# Mutations in a minibinder against a CdiI immunity protein domain

The starting design was an 82-residue minibinder modelled with a four-stranded sheet lying against the helices and loops of its target, a CdiI immunity protein domain-containing protein from an Acetobacteraceae bacterium. All structures and effects described here were computationally predicted, not measured.

Target sequence: MNKKYYIDKTELHDADGLTEGHLWKRIFPELPDFFRSYLNYSVLDELGDGETAAETIPVAVRGYDYETIKEVQAELAEMTWAVKQGKLNIEDFLEDVWIVLVPEYQNLSPLEWLADLQNLLEKAIQERYGEEF

Starting design: MLEKIVERIKEFLVEERGFLYGAYPFTFKNKIRYLIYAKKGENKIFINIYQRDGRVKAYIRSKGEEAKKVVKEIREIVEEMN

In silico complex, binder last:
């Protein structure tokens, strides 16, 4: 029994307030809100693309409790694995949660971009909660 | 001024171009920003719009031939109201 990394859009009803992002939360409970709130900033056109993700992820780490940010981290790793295995089309997810800042616009492959996000998240978590450095 | 431009974009997309429209306001660094999604058939428009240093800026992604033309008009709206 394999976990499925796609949604059934026939379940959407506008009158019910259900969106594609709500359906994705059945698969990744935290990532849709994380992406919408912290990874959908387009200050990258004139001000330094890498600085925006480097700036917003520490804010997210301060905004979530530890258990929640560790869940975000675990879900991002699972998404990265699913993309690498060809089980998840990242563009489907990004479109469904209304993300404007896609890796194509940053001249990054999906896997390069997801790896960058994971590194930034790990660094920000270690900086807030780690004592070894 | 951001709210006026966002409202103008909404009026344009919904009333003048017939798109379904949704917007999600959120706060980052104590400033409000908007994510906007508009859809008409296969045409899709995604906007991240915010104000910085007195100017409204919009980062826009689109899919579909009509959407690409509409995005050009949206950029003109933002430029004119800035």
């Amino acid at each position: 029994m394999n976990k499925k990394y796609y949604i059934d859009k026939t379940e959407l009803h506008d009158a019910d307030g259900l969106t594609e992002g709500h359906l994705w939360k059945r698969i990744f409970p935290e990532l849709p809100d994380f992406f919408r709130s912290y990874l959908n900033y387009s200050v990258l056109d004139e001000l330094g693309d890498g600085e925006t993700a480097a700036e917003t992820i520490p804010v997210a780490v301060r905004g979530y409790d530890y258990e929640t940010i560790k869940e975000v981290q675990a879900e991002l790793a699972e998404m990265t694995w699913a993309v690498k295995q060809g089980k998840l089309n990242i563009e489907d997810f990004l479109e469904d949660v209304w993300i404007v800042l896609v890796p194509e616009y940053q001249n990054l492959s999906p896997l390069e971009w997801l790896a960058d996000l994971q590194n930034l998240l790990e660094k920000a978590i270690q900086e807030r909660y780690g004592e070894e450095f | 001024m951001l709210e006026k431009i966002v409202e103008r974009i909404k009026e344009f997309l919904v009333e003048e171009r017939g798109f379904l429209y949704g917007a999600y306001p959120f706060t980052f660094k104590n400033k409000i920003r908007y994510l906007i999604y508009a859809k008409k058939g296969e045409n899709k428009i995604f906007i991240n719009i915010y104000q910085r240093d007195g100017r409204v800026k919009a980062y826009i992604r689109s899919k579909g031939e009509e959407a690409k033309k509409v995005v050009k008009e949206i950029r003109e709206i933002v430029e004119e109201m800035n």

In one part of the interface, binder Tyr24, Tyr37 and Phe46 gathered around target Trp98, while binder Lys44, Arg61 and Lys63 formed salt bridges with the target's acidic pair, Glu91 and Glu95. In the other, binder Phe26, Phe28, Arg33, Leu35, Asn48, Tyr50 and Tyr59 lay along the target stretch from Arg36 to Asp45. Each variant was made by mutating the working design, the best binder up to that point.

## 1. Phe28 to Met

Phe28 to Met, in the first strand, was predicted to underperform the working design. The phenyl ring had rested against target Tyr41 and Val59, whereas the variant could not be placed reliably on the target. A flexible methionine may have been a poor substitute for a flat, rigid ring, and Phe28 was retained.

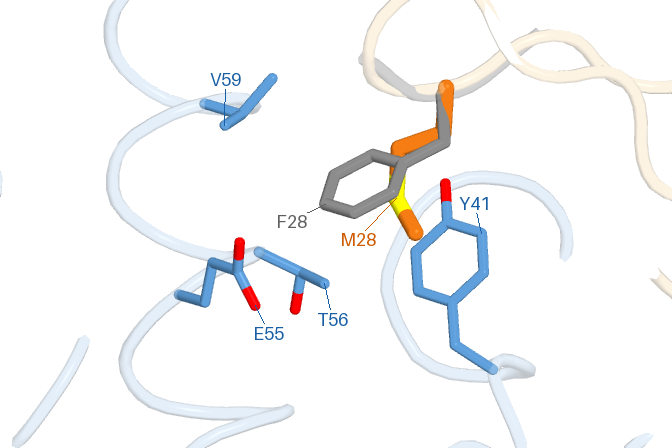
Phe28 to Met superposed on the earlier pose, with the old side chain in gray, the new one in orange and target Tyr41, Glu55, Thr56 and Val59 in blue. The close-ups each come from a single predicted structure, whose polar contacts are dashed; the description keeps to bonds found in a majority of the models.

## 2. Gly22 to Trp

The computed affinity of the Gly22 to Trp variant fell behind that of the working design. This first-strand glycine had only grazed target Trp98, and no dependable complex emerged with tryptophan. The bulky indole may not have fitted there, and the mutation was dropped.

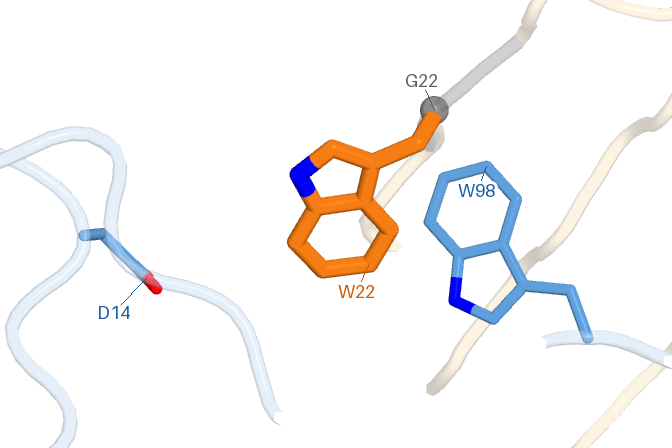
Gly22 to Trp superposed on the earlier pose, near target Asp14 and Trp98.

## 3. Lys29 to Phe

After Lys29 to Phe, the binder was predicted to bind far more tightly. The loop lysine had made no lasting contact, but phenylalanine lay against target Glu46. Binder Phe28 also reached Glu46, and binder Arg33 settled against target Ser42, hydrogen-bonding to its backbone. The added nonpolar surface probably helped seat the loop and its flanking strands. This variant became the working design.

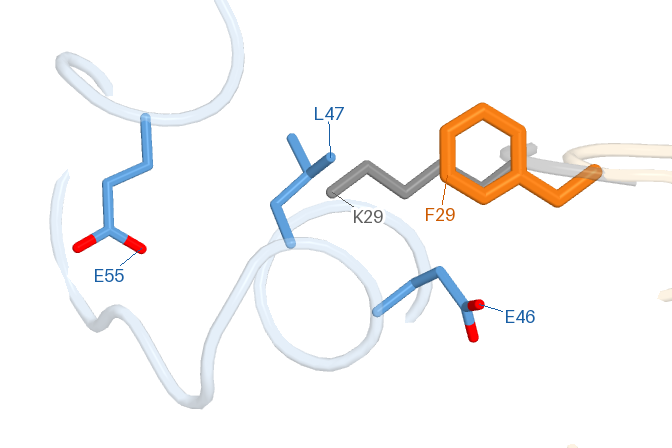
Lys29 to Phe, with target Glu46, Leu47 and Glu55.

## 4. Phe28 to Tyr and Leu35 to Met

The variant combining Phe28 to Tyr and Leu35 to Met bound far worse in the prediction. Phe28 had nestled among target Val43, Glu46 and Val59, and Leu35, in the second strand, had touched target Arg36. The variant had no well-defined placement and was discarded. A hydroxyl may have been unwelcome beside the valines, but the two mutations could not be judged separately.

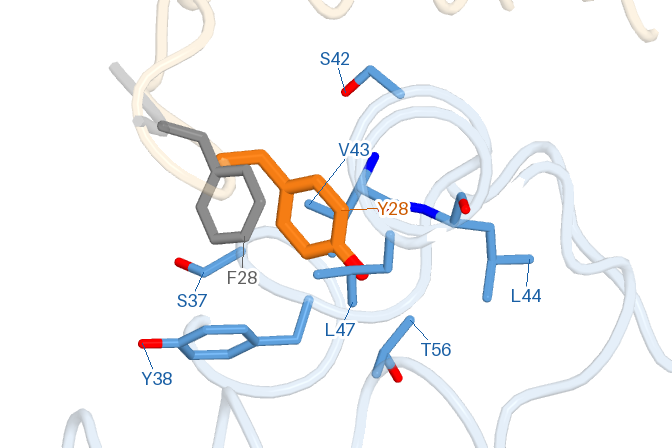
Phe28 to Tyr superposed on the earlier pose, among target residues including Tyr38, Val43 and Leu47.

## 5. Phe28 to Tyr and Phe46 to Ile

All told, the variant with Phe28 to Tyr and Phe46 to Ile was expected to bind much more weakly. Besides altering the ring next to the target valines, it removed a third-strand ring that had covered target Glu95 and Trp98. Its position on the target was uncertain, and it was not kept. Tyr28 was a plausible shared cause of this loss and the previous one, but was not isolated.

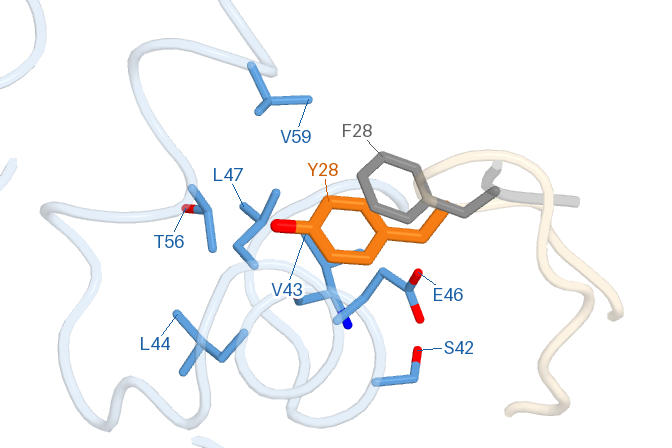
Phe28 to Tyr superposed on the earlier pose, near target Val43, Glu46 and Val59.

## 6. Asn48 to Glu

Asn48 to Glu, in the third strand, was predicted to outperform the working design. Asparagine had contacted target Tyr41 and Val100 and hydrogen-bonded to the Tyr41 backbone. Glutamate kept these contacts, touched target Asn40 and added hydrogen bonds to the backbone and side chain of target Ser42. A carboxylate is a strong acceptor, which probably suited this cluster of donors.

Elsewhere, binder Tyr59 gained a hydrogen bond to target Asp45, binder Arg52 lost its salt bridge to that residue, and binder Tyr50 left target Tyr41. The mutation was carried forward.

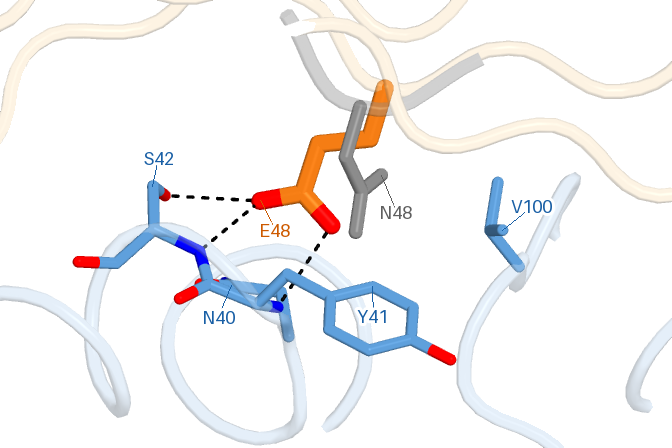
Asn48 to Glu, with target Asn40, Tyr41, Ser42 and Val100.

## 7. Phe46 to Tyr

The modelled affinity of the Phe46 to Tyr variant came out behind that of the working design. Tyrosine preserved the contacts with target Glu95 and Trp98 and added a hydrogen bond to Glu95, while binder Arg61 lost touch with target Val100. The new bond may not have repaid the cost of stripping water from the polar groups. Phe46 stayed.

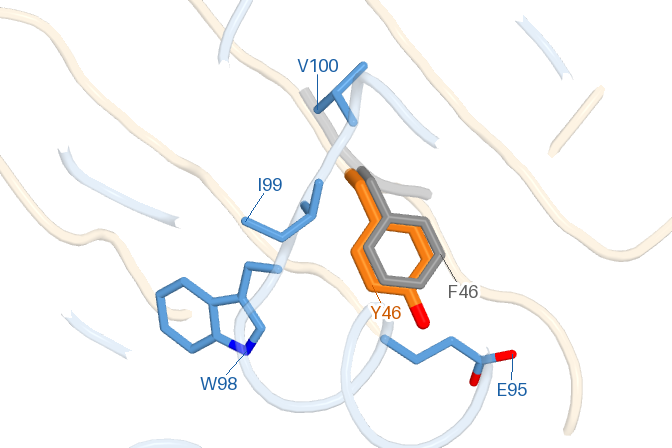
Phe46 to Tyr, with target Glu95, Trp98, Ile99 and Val100.

## 8. Arg61 to Lys

After Arg61 to Lys, in the fourth strand, predicted binding was looser. Arginine had formed a salt bridge with target Glu91, hydrogen-bonded to the target Ile99 backbone and lain against target Val100, Val102 and Tyr105. Lysine kept only the Ile99 and Val100 contacts. Binder Phe28 and Phe29 also lost packing, although binder Tyr24 and Phe26 found new partners. The broad, flat guanidinium group apparently offered more than charge alone, and Arg61 was retained.

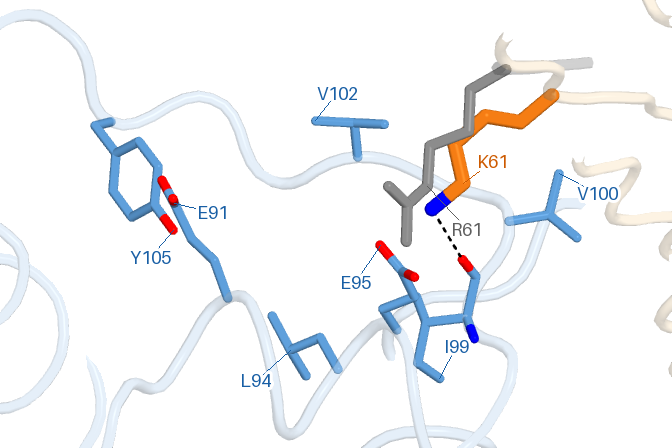
Arg61 to Lys, among target residues including Glu91, Ile99, Val100, Val102 and Tyr105.

## 9. Phe29 to Leu and Arg33 to Asn

The variant pairing Phe29 to Leu with Arg33 to Asn was computed to bind better. Leucine maintained the loop's contact with target Glu46. In the second strand, asparagine hydrogen-bonded to target Ser42 as arginine had, without the accompanying packing. Binder Tyr50 regained target Tyr41, and binder Arg52 met target Glu46. Smaller side chains may have let the sheet settle closer, though neither mutation could be credited alone. Both entered the working design.

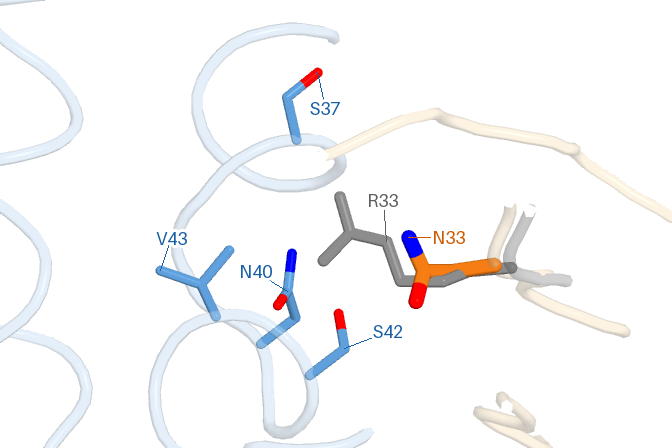
Arg33 to Asn, with target Ser37, Asn40, Ser42 and Val43.

## 10. Tyr59 to Lys

Overall, the Tyr59 to Lys variant was predicted to bind about as strongly as the working design. Both side chains leaned from the fourth strand onto target Tyr41, suggesting that lysine's hydrocarbon stem could stand in for the ring. The mutation was not adopted.

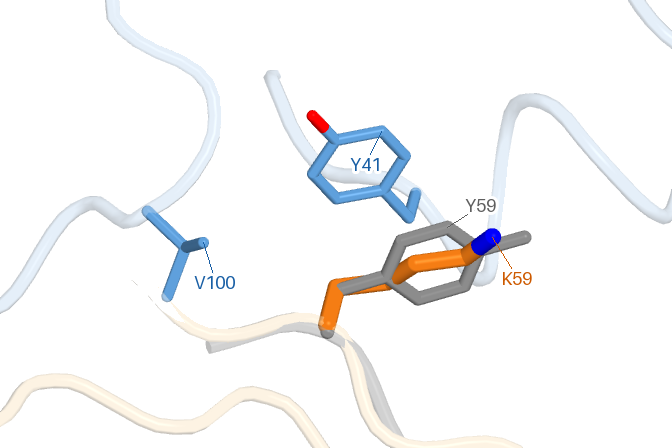
Tyr59 to Lys, with target Tyr41 and Val100.

## 11. Gly22 to Ile

Gly22 to Ile underperformed the working design in the prediction. Isoleucine turned a glancing contact with target Trp98 into real packing, and binder Lys63 came against target Glu95. However, binder Lys44 approached the like-charged target Lys9, and binder Phe26 and Arg61 lost target Asn40 and Val100, respectively. As with tryptophan, bulk here may have displaced the sheet. Gly22 was kept.

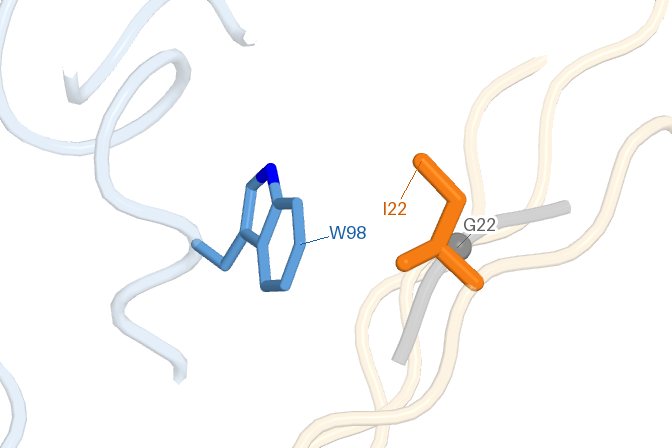
Gly22 to Ile, beside target Trp98.

## 12. Phe46 to Glu

The predicted affinity of the Phe46 to Glu variant fell far behind that of the working design. The ring against target Glu95 and Trp98 was gone, and no trustworthy arrangement of the complex was found. Glutamate presumably both sacrificed nonpolar contact and repelled Glu95. The mutation was rejected.

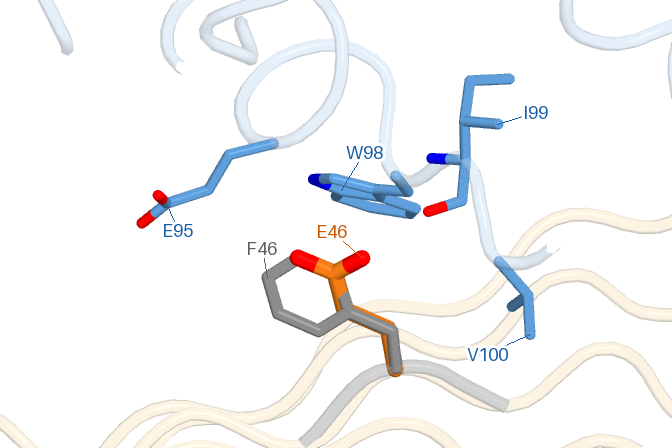
Phe46 to Glu superposed on the earlier pose, near target Glu95, Trp98, Ile99 and Val100.

## 13. Lys31 to Asn

After Lys31 to Asn, the binder was expected to bind much as before. The second-strand lysine had formed a salt bridge with target Glu46, whereas asparagine had no persistent partner. Binder Glu48 also lost its hydrogen bond to the target Ser42 side chain. These interactions seemed dispensable in this setting, and the working design was unchanged.

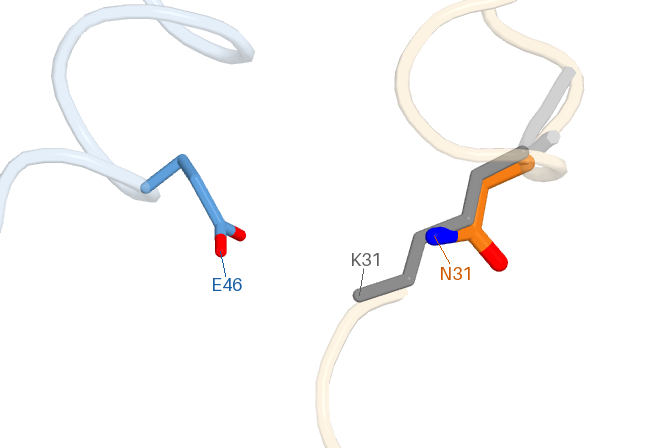
Lys31 to Asn, beside target Glu46.

## 14. Tyr50 to Val

The Tyr50 to Val variant was modelled as a worse binder. From the third strand, tyrosine had spanned target Tyr41, Ser42 and Asp45 and hydrogen-bonded to Asp45. Valine touched only Ser42 and was probably too short. New contacts from binder Phe26 to Ser42 and binder Tyr59 to Asp45 did not appear to compensate, and Tyr50 remained.

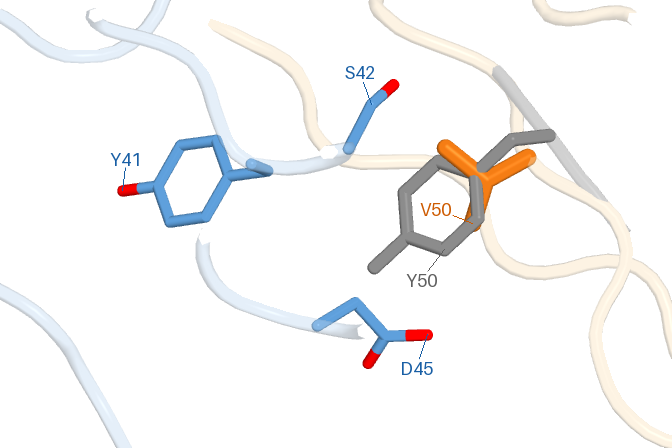
Tyr50 to Val, with target Tyr41, Ser42 and Asp45.

## 15. Tyr59 to Lys and Lys69 to Glu

Taken together, Tyr59 to Lys and Lys69 to Glu left predicted binding about the same. Lys59 again took over the ring's contact with target Tyr41. Position 69, in the binder's second helix, did not engage the target with either charge. Neither mutation was carried forward.

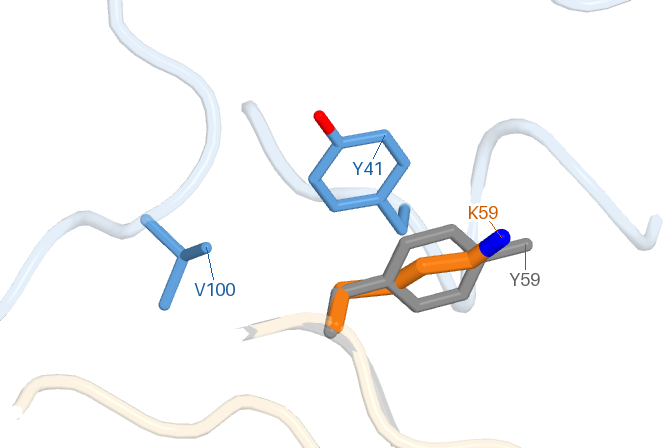
Tyr59 to Lys, beside target Tyr41 and Val100.

## 16. Arg52 to Lys

Arg52 to Lys, in the third strand, was predicted to perform like the working design. Lysine kept arginine's contact with target Glu46 and reached target Asp45, forming a salt bridge and a backbone hydrogen bond. Binder Lys31 meanwhile lost its salt bridge to Glu46. The contacts did not clearly explain the lack of benefit, and Arg52 was retained.

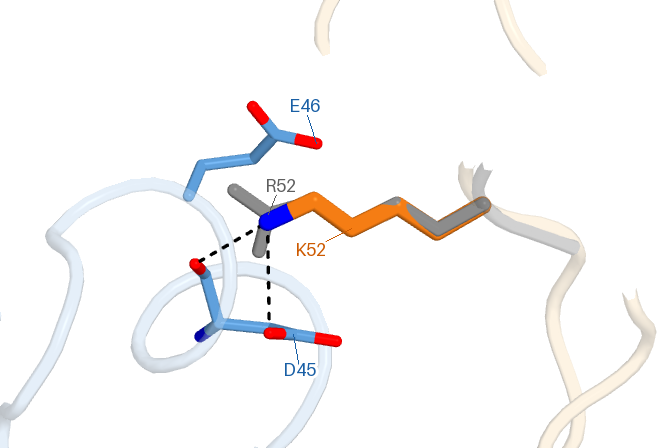
Arg52 to Lys, with target Asp45 and Glu46.

## The final design and the target's preferences

The best design was variant 9, which carried Lys29 to Leu, Arg33 to Asn and Asn48 to Glu relative to the start. It was predicted to bind far better than the starting design, with a confidently modelled interface.

Final design: MLEKIVERIKEFLVEERGFLYGAYPFTFLNKINYLIYAKKGENKIFIEIYQRDGRVKAYIRSKGEEAKKVVKEIREIVEEMN

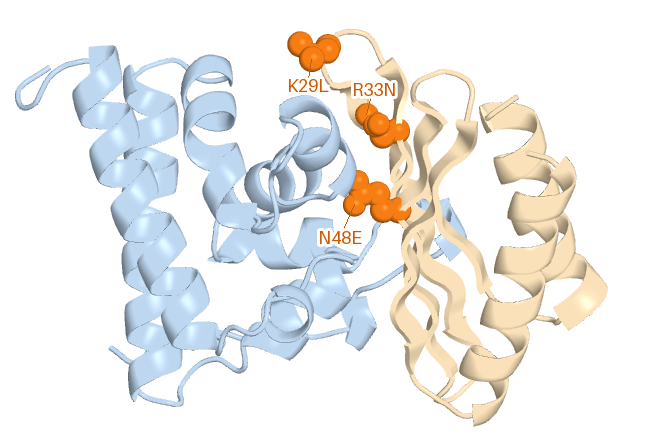
The final complex, with the target in pale blue, the binder in pale orange and the side chains that differ from the start as orange spheres.

Around target Trp98 and its acidic neighbours, the predictions favored phenylalanine at binder position 46, where tyrosine was worse and glutamate far worse. They favored arginine over lysine at 61, spanning target Glu91, the Ile99 backbone and nearby nonpolar groups, and glycine over bulky residues at 22.

Along target Asn40 to Glu46, they favored glutamate at binder position 48 to accept hydrogen bonds, a long-reaching tyrosine over valine at 50, and phenylalanine at 28 against the target valines. Methionine at 28 was disfavored, and tyrosine there was suspect. Position 29 was best served by a hydrophobic side chain, with leucine preferred when paired with asparagine at 33. Binder positions 31, 52, 59 and 69 tolerated the mutations tried. In general, the predictions favored preserving the aromatic contacts and Arg61 over adding a local contact that disturbed them.